Interviewer: The target is a taurine transport system substrate-binding protein from Actinomycetota: MTRRTTGAAMLATAALALTLSGCVESADERKASDAESKAAETDCPWTPDESVTTTARIAWQAIPNGDAVVKDRGVLEACLPNAKITWVQAASGGDVITYYGAGEVDLGLMGSAPAARSSSEPVVRDVDIATIWIHDVIGDAESLIVKDAAVTDLAGLKGGTIATPFSSTAHYSLLQALADAGLDPAKDVTVINLDPDKMPAAWLGDEIDAAWVWDPVQSQLLEEGGTRLISSSDTAAAGRPTFDVGTVDRAFAAENEDFLTTWAKAQDWAVQLIQDSPAEAAESVAVVLGIDPAAAEAQFAGLEFHGAAEQAGPDFLGGKFADDLLTTAQFLLEQGEIEAVGDAAQYAEHVDAGPATRAAE

The starting minibinder is: MDEELIELLFEQLFERFEKYFEENFSSGSGSSAEKLFRLLSPSEAYQFFLKHQDDDGDGDDREPLSLEEFREYWREYR

Predicted structure:
Amino acid sequence: MTRRTTGAAMLATAALALTLSGCVESADERKASDAESKAAETDCPWTPDESVTTTARIAWQAIPNGDAVVKDRGVLEACLPNAKITWVQAASGGDVITYYGAGEVDLGLMGSAPAARSSSEPVVRDVDIATIWIHDVIGDAESLIVKDAAVTDLAGLKGGTIATPFSSTAHYSLLQALADAGLDPAKDVTVINLDPDKMPAAWLGDEIDAAWVWDPVQSQLLEEGGTRLISSSDTAAAGRPTFDVGTVDRAFAAENEDFLTTWAKAQDWAVQLIQDSPAEAAESVAVVLGIDPAAAEAQFAGLEFHGAAEQAGPDFLGGKFADDLLTTAQFLLEQGEIEAVGDAAQYAEHVDAGPATRAAE
Amino acid sequence: MDEELIELLFEQLFERFEKYFEENFSSGSGSSAEKLFRLLSPSEAYQFFLKHQDDDGDGDDREPLSLEEFREYWREYR
Repeated sequence: MTRRTTGAAMLATAALALTLSGCVESADERKASDAESKAAETDCPWTPDESVTTTARIAWQAIPNGDAVVKDRGVLEACLPNAKITWVQAASGGDVITYYGAGEVDLGLMGSAPAARSSSEPVVRDVDIATIWIHDVIGDAESLIVKDAAVTDLAGLKGGTIATPFSSTAHYSLLQALADAGLDPAKDVTVINLDPDKMPAAWLGDEIDAAWVWDPVQSQLLEEGGTRLISSSDTAAAGRPTFDVGTVDRAFAAENEDFLTTWAKAQDWAVQLIQDSPAEAAESVAVVLGIDPAAAEAQFAGLEFHGAAEQAGPDFLGGKFADDLLTTAQFLLEQGEIEAVGDAAQYAEHVDAGPATRAAE
Repeated sequence: MDEELIELLFEQLFERFEKYFEENFSSGSGSSAEKLFRLLSPSEAYQFFLKHQDDDGDGDDREPLSLEEFREYWREYR
């Protein structure tokens, strides 16, 4: 007496649907990010400031820098016990601009290309933000990864499909590299908008031939047999450095100086942890990014990290960074991504070394 | 003639974005679909436009707008 019932097997096939990913998927990812932030263990490394009662909504991205360390450790929350802090995930700098425009965030991590666009016409009419921190200078951590190892230059990608997150610094770097190679992104290749977390599935499904993207996703594509063709180290050597930066709504900044001072101190603390104890910092980055600690530690090598005193100075926020934004905006105008470039004073007004200066005191 | 067709296409484009906005953003945030639509980069807007044209390709082989043509009308519509 044996009874076997044939059970229907439920086959769940995830279909990848790609539309206007930058505007939509960030809202869904934001909800998941809020749930993740509650797991962090916290002690303030200095004396907490109980007088700060700020409500702050902070846009973050899955990037292996000090912001991920601050998020995981809950150091900002521990040092500001009476503040209300919400972390909101964004897939790209374009998403962060949208969140500012929607009034849904007060601070945000973005690349230097979206920062330049936000300080330029027409975006500057509707979004009023300033750069207050350089999380990193981008090197080999952001690259064009190609699937076919026989492709040894950009001309080898003709007729191919290249993914990048639109309105990101990676998008800016791709357009620059194509222009330098004499390739037309509208005619010689197909450039598609794809968030970083969608790229491994598209890669494995043979939907894309290359991607310009940052860690941890670029490392996943390399592990899947991809090769690095060109990186942000190469474009920086050609006089076009790129950065991951911390930004703030300027009205929020004017009302919350003490919050921003502690915020910058937390970022400086995280930079020192990366520099002095990279394996310990990598444990926090690994939690936030969902990767192995050894992989997270290895990814630091693709970035440059600067403490508060250095970045408040003339080589960065205290001077040169505004010139880098202007140069970036000039290229964005050439590519039709903005309507006009402002004068040098306009970009300088959207850079504020104050929080970094106060953190270094 | 062509101006009337372009205006209709952009009205349809905005209507699709507005529906997308309503499905994916909080209605009480003080934001508007029009404001967020204006914040799209030209490349993002063009990609959204191309996907709309692909959905409507039911037998006419009309050439799509170029990116340069799209940018010109995008500035005026926005």

How does it sit?

Designer: Binder Phe25 and helix 2, including Leu36 and Leu39, lie against the target's helical surface around Thr98, Ala102 and Val123. Binder helices 3 and 4 reach the target's Phe166 and Glu337 loops. Every structure and effect here is computed, not measured.

Interviewer: Does the binder replacement Phe21Val raise, lower or preserve binding?

Designer: It raises predicted binding. Neither side chain in helix 1 touches the target steadily, but the pose shifts and binder Leu39 picks up target Ile97, so the effect may be indirect. This mutant becomes the working design.

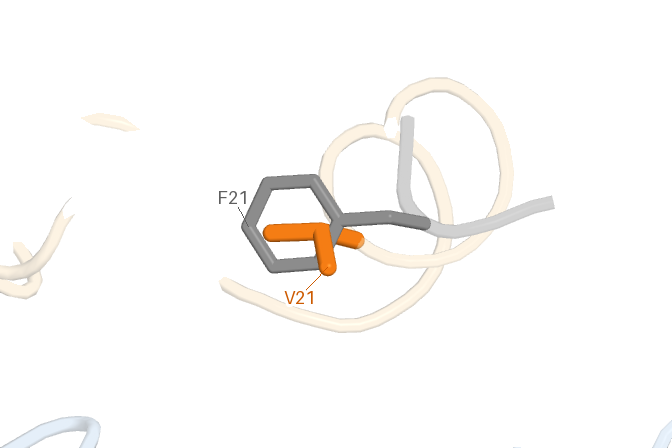
Phe21Val, with no target residue near enough to draw; close-ups show old side chains gray, new ones orange and target residues blue. Throughout, dashed lines are the polar contacts of just the one model drawn; a bond that most other predictions lack is treated as absent in the text.

Interviewer: If we make Glu11Gln, do we lose affinity?

Designer: No, predicted affinity is kept. This helix 1 position has no lasting target contact, charged or neutral. Glu11 stays.

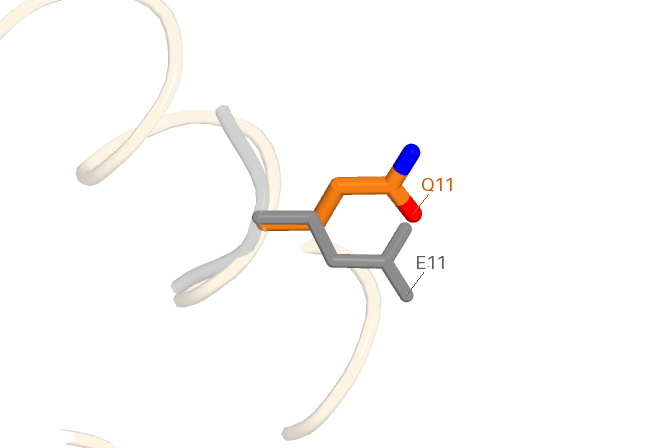
Glu11Gln, with no target residue in range.

Interviewer: After Leu36Ser, is binding tighter or weaker?

Designer: Weaker, the prediction says. Leucine in helix 2 rests on target Thr98, Gly101 and Ala102, which small, polar serine only grazes. The binder shifts, Lys35 loses its hydrogen bond to target Gly101, and Glu44 trades target Arg117 for Phe166 and Ser167. This patch probably needs nonpolar bulk, so Leu36 stays.

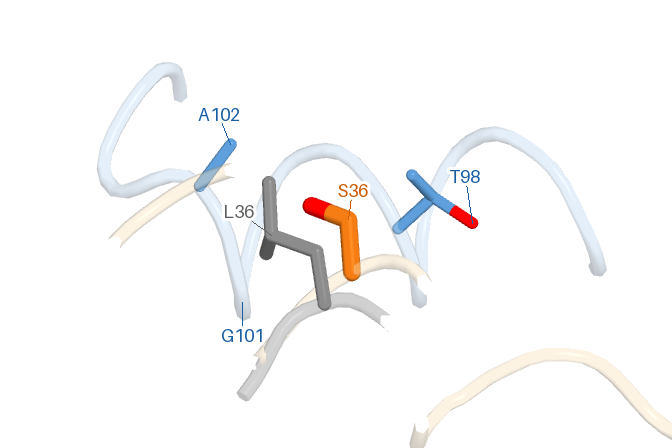
Leu36Ser beside target Thr98, Gly101 and Ala102.

Interviewer: What does Ser29Val do to binding?

Designer: It preserves it, as modelled. The loop serine merely brushes target Ala102, and valine finds no steady partner in the shifted pose. We keep serine.

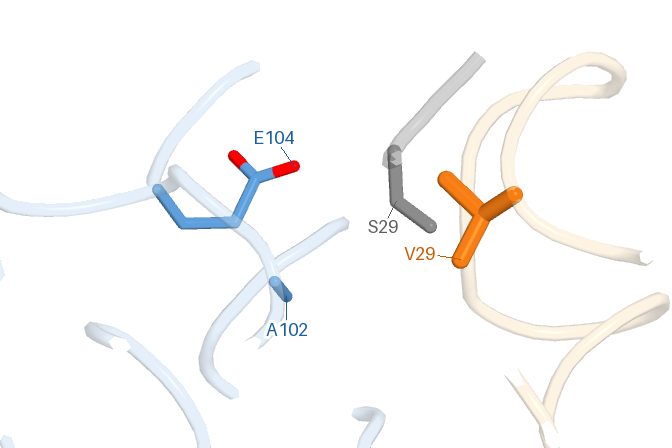
Ser29Val near target Ala102 and Glu104.

Interviewer: Does Phe25Tyr cost affinity?

Designer: No, computed affinity holds. Although the pose moves, either ring in this loop lies against target Thr98, Tyr99, Ala102 and Glu104. The hydroxyl apparently adds little, and Phe25 remains.

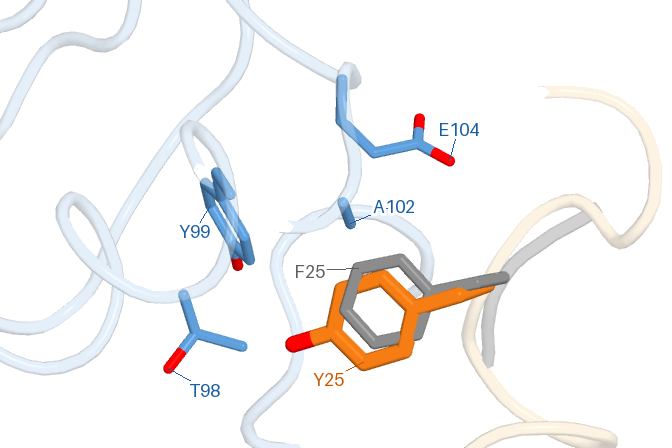
Phe25Tyr with target Thr98, Tyr99, Ala102 and Glu104.

Interviewer: With Phe17Trp and Ser32Met together, is binding tighter or weaker?

Designer: Tighter, by prediction. Position 17 in helix 1 makes no steady target contact either way. In helix 2, methionine reaches target Ala102, which serine does not. Extra nonpolar contact could explain the gain, but neither replacement is tested alone. Both enter the working design.

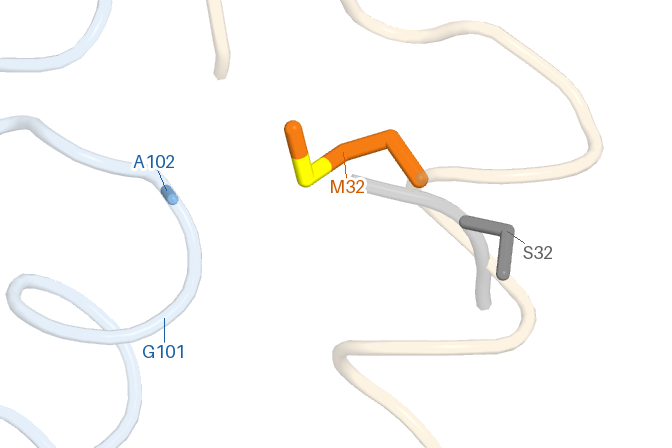
Ser32Met near target Gly101 and Ala102.

Interviewer: Does Ser27Asn raise, lower or preserve binding?

Designer: It preserves predicted binding. Neither loop residue engages the target. A shift brings binder Ser43 against target Phe166 and binder Gln47 against target Asn193, without evident benefit. Ser27 stays.

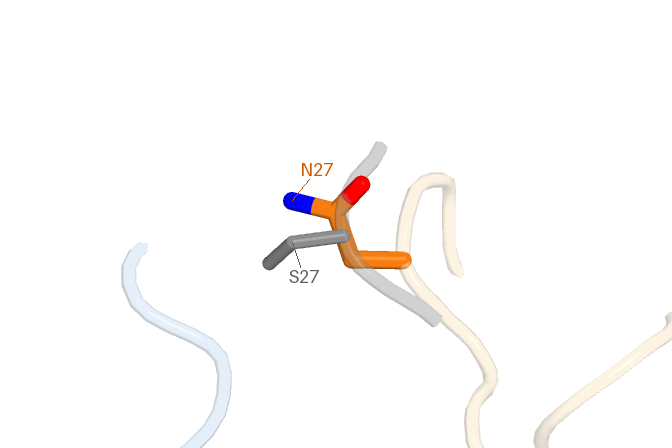
Ser27Asn, with no target residue close enough to show.

Interviewer: If we make Arg78Gln, do we lose affinity?

Designer: No, it is expected to hold. The terminal arginine forms a salt bridge with target Glu339, while glutamine lets go and the pose shifts. That bridge seems dispensable, though the working design keeps it.

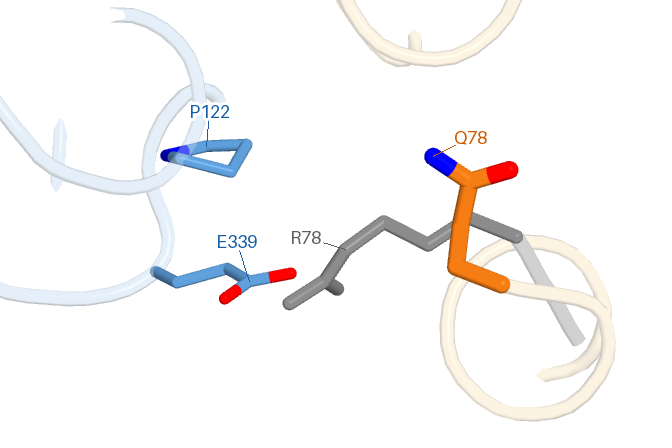
Arg78Gln near target Pro122 and Glu339.

Interviewer: After Leu39Ala, is the grip stronger or weaker?

Designer: Far weaker in the prediction. Alanine keeps the backbone hydrogen bond from helix 2 to target Arg117 but loses leucine's contact with target Val123 and Val127. The binder moves, and a new hydrogen bond from its Ser26 to target Glu104 does not compensate. Covering those valines probably matters greatly, so Leu39 stays.

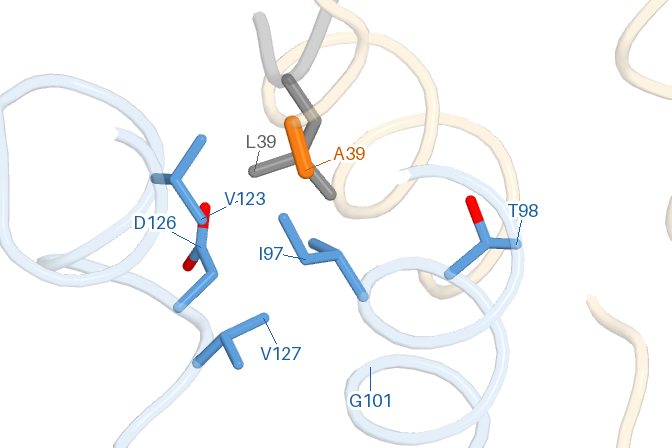
Leu39Ala facing target Ile97, Val123, Val127 and their neighbors.

Interviewer: How does Leu67Tyr affect binding?

Designer: Modelled binding is about the same. Both helix 4 side chains touch target Phe166. Tyrosine adds a hydrogen bond to target Glu337, but binder Arg71 loses its salt bridge there as the pose shifts, perhaps an even trade. We keep leucine.

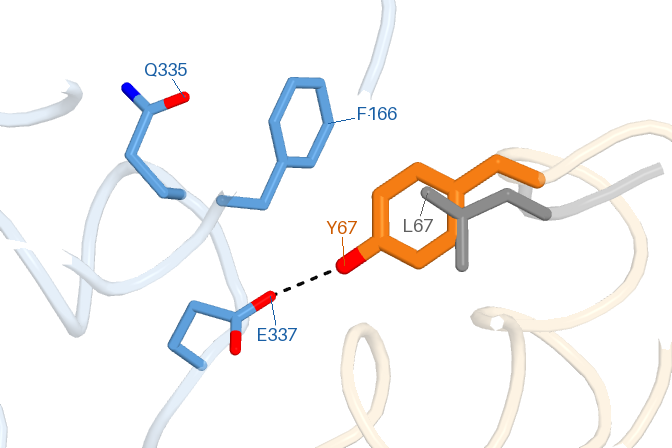
Leu67Tyr with target Phe166, Gln335 and Glu337.

Interviewer: Do Leu39Tyr and Ser43Tyr together cost affinity?

Designer: Yes, predicted affinity falls sharply. Tyr39 still meets the target's valines and adds a hydrogen bond to its Asp126. In helix 3, Tyr43 gives up serine's hydrogen bonds to target Glu337 and leans on Phe166, His171, Leu175 and Glu337. The binder shifts and gains some other contacts, but its Lys35 and Leu36 lose packing, and Arg71 its salt bridge. The rings may be too bulky, though neither can be blamed individually. Both are dropped.

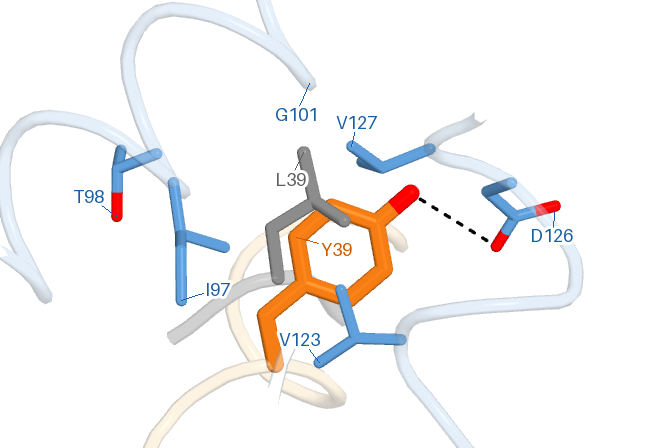
Leu39Tyr among target Val123, Asp126, Val127 and nearby residues.

Interviewer: With Ser27Asn and Arg71Lys, is binding tighter or weaker?

Designer: Apparently neither; predicted binding is unchanged. Position 27 again has no steady partner. Despite a shift, lysine in helix 4 reproduces arginine's hydrogen bond to the target's Gln335 backbone and its salt bridge with Glu337. Neither replacement is adopted.

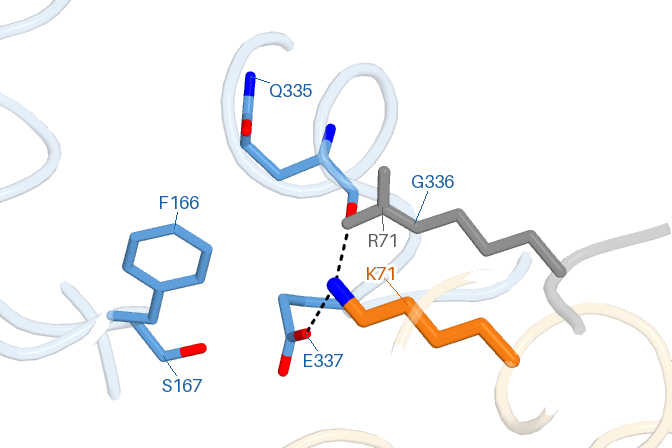
Arg71Lys beside target Gln335, Gly336 and Glu337.

Interviewer: And what does Asn24Lys with Arg71Lys do?

Designer: It preserves computed binding. Lys24 in helix 1 reaches target Tyr99, where the working design's asparagine has no steady contact. Lys71 again stands in for arginine, suggesting either positive side chain serves. The working design is unchanged.

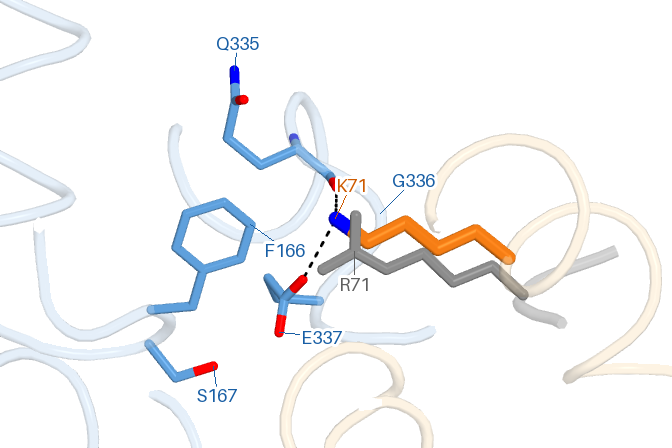
Arg71Lys, from the mutant also carrying Asn24Lys, near target Gln335 and Glu337.

Interviewer: If we make Lys35Asn, do we lose affinity?

Designer: Yes, predicted affinity falls. Lysine in helix 2 lies along target Gly101 and Asp126 and hydrogen-bonds to the Gly101 backbone. Asparagine loses these contacts, probably for lack of reach, and the pose shifts. Lys35 stays.

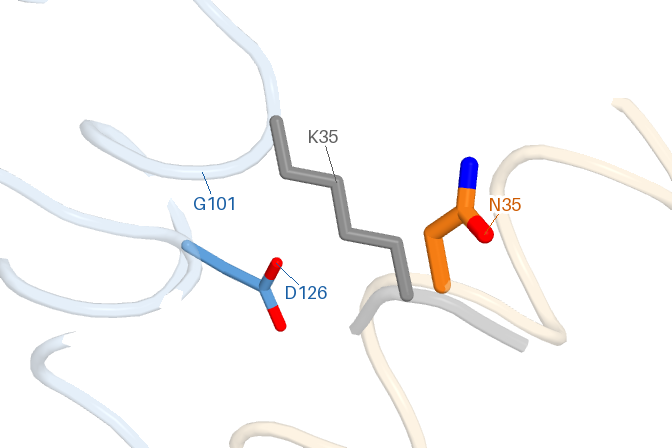
Lys35Asn near target Gly101 and Asp126.

Interviewer: After Phe25Glu and Ser41Asn, is binding tighter or weaker?

Designer: Much weaker, as modelled. Glutamate gives up the ring's packing and puts a negative charge near target Glu104. In the loop before helix 3, Asn41 keeps serine's hydrogen bond to target Glu337 but leaves Arg117 for Ser167. The pose changes, and binder Glu44 loses its salt bridge to target Arg117. Lost packing and repulsion are plausible causes, but the replacements cannot be separated. Neither is kept.

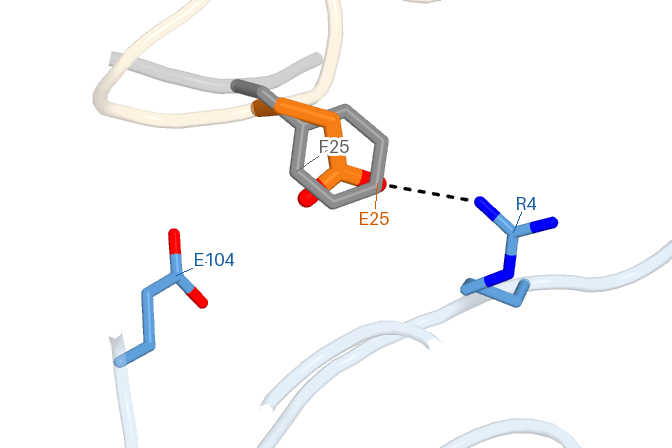
Phe25Glu near target Arg4 and Glu104, with the old binder laid onto the new pose.

Interviewer: Does Arg38Gln raise, lower or preserve binding?

Designer: It preserves predicted binding. Arginine in helix 2 pairs with target Asp126, whereas glutamine only skims target Pro122 in a shifted pose. This salt bridge also looks optional, but Arg38 stays.

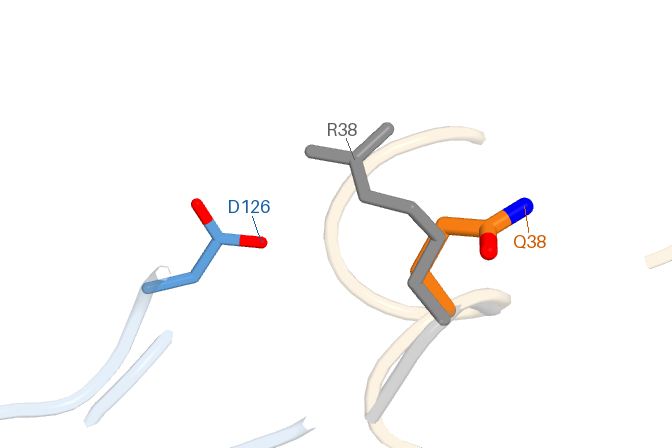
Arg38Gln near target Asp126.

Interviewer: Which design comes out best?

Designer: The one carrying Phe17Trp, Phe21Val and Ser32Met. It is predicted to bind far better than the start, with a confidently modelled interface: MDEELIELLFEQLFERWEKYVEENFSSGSGSMAEKLFRLLSPSEAYQFFLKHQDDDGDGDDREPLSLEEFREYWREYR

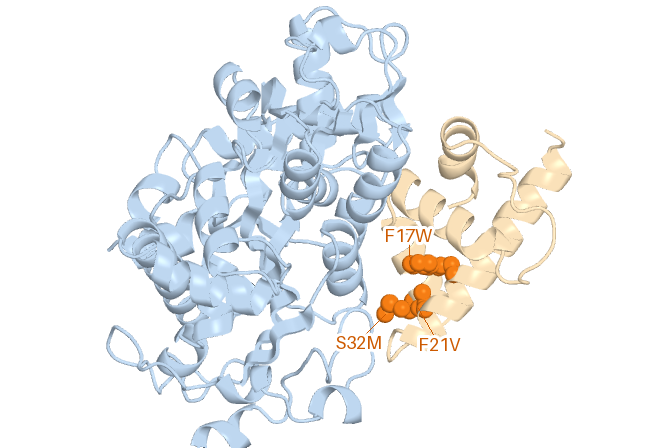
The final complex, with the target pale blue, the binder pale orange and side chains that differ from the start as orange spheres.

Interviewer: What does this target want from a binder?

Designer: The predictions favor a well-fitted helix 2: leucine at 39 against target Val123 and Val127, leucine at 36 over Thr98, Gly101 and Ala102, and a long lysine at 35 reaching the Gly101 backbone. Beside these, either phenylalanine or tyrosine suits binder position 25. They also favor valine at 21, and methionine at 32 paired with tryptophan at 17.

Around target Glu337, the favored design keeps small serines at 41 and 43 and a positive side chain at 71, while the salt bridges from binder positions 38 and 78 each appear expendable. The predictions argue against shortening 35, 36 or 39, against tyrosines at 39 and 43 together, and against an acid at 25, near target Glu104, combined with asparagine at 41.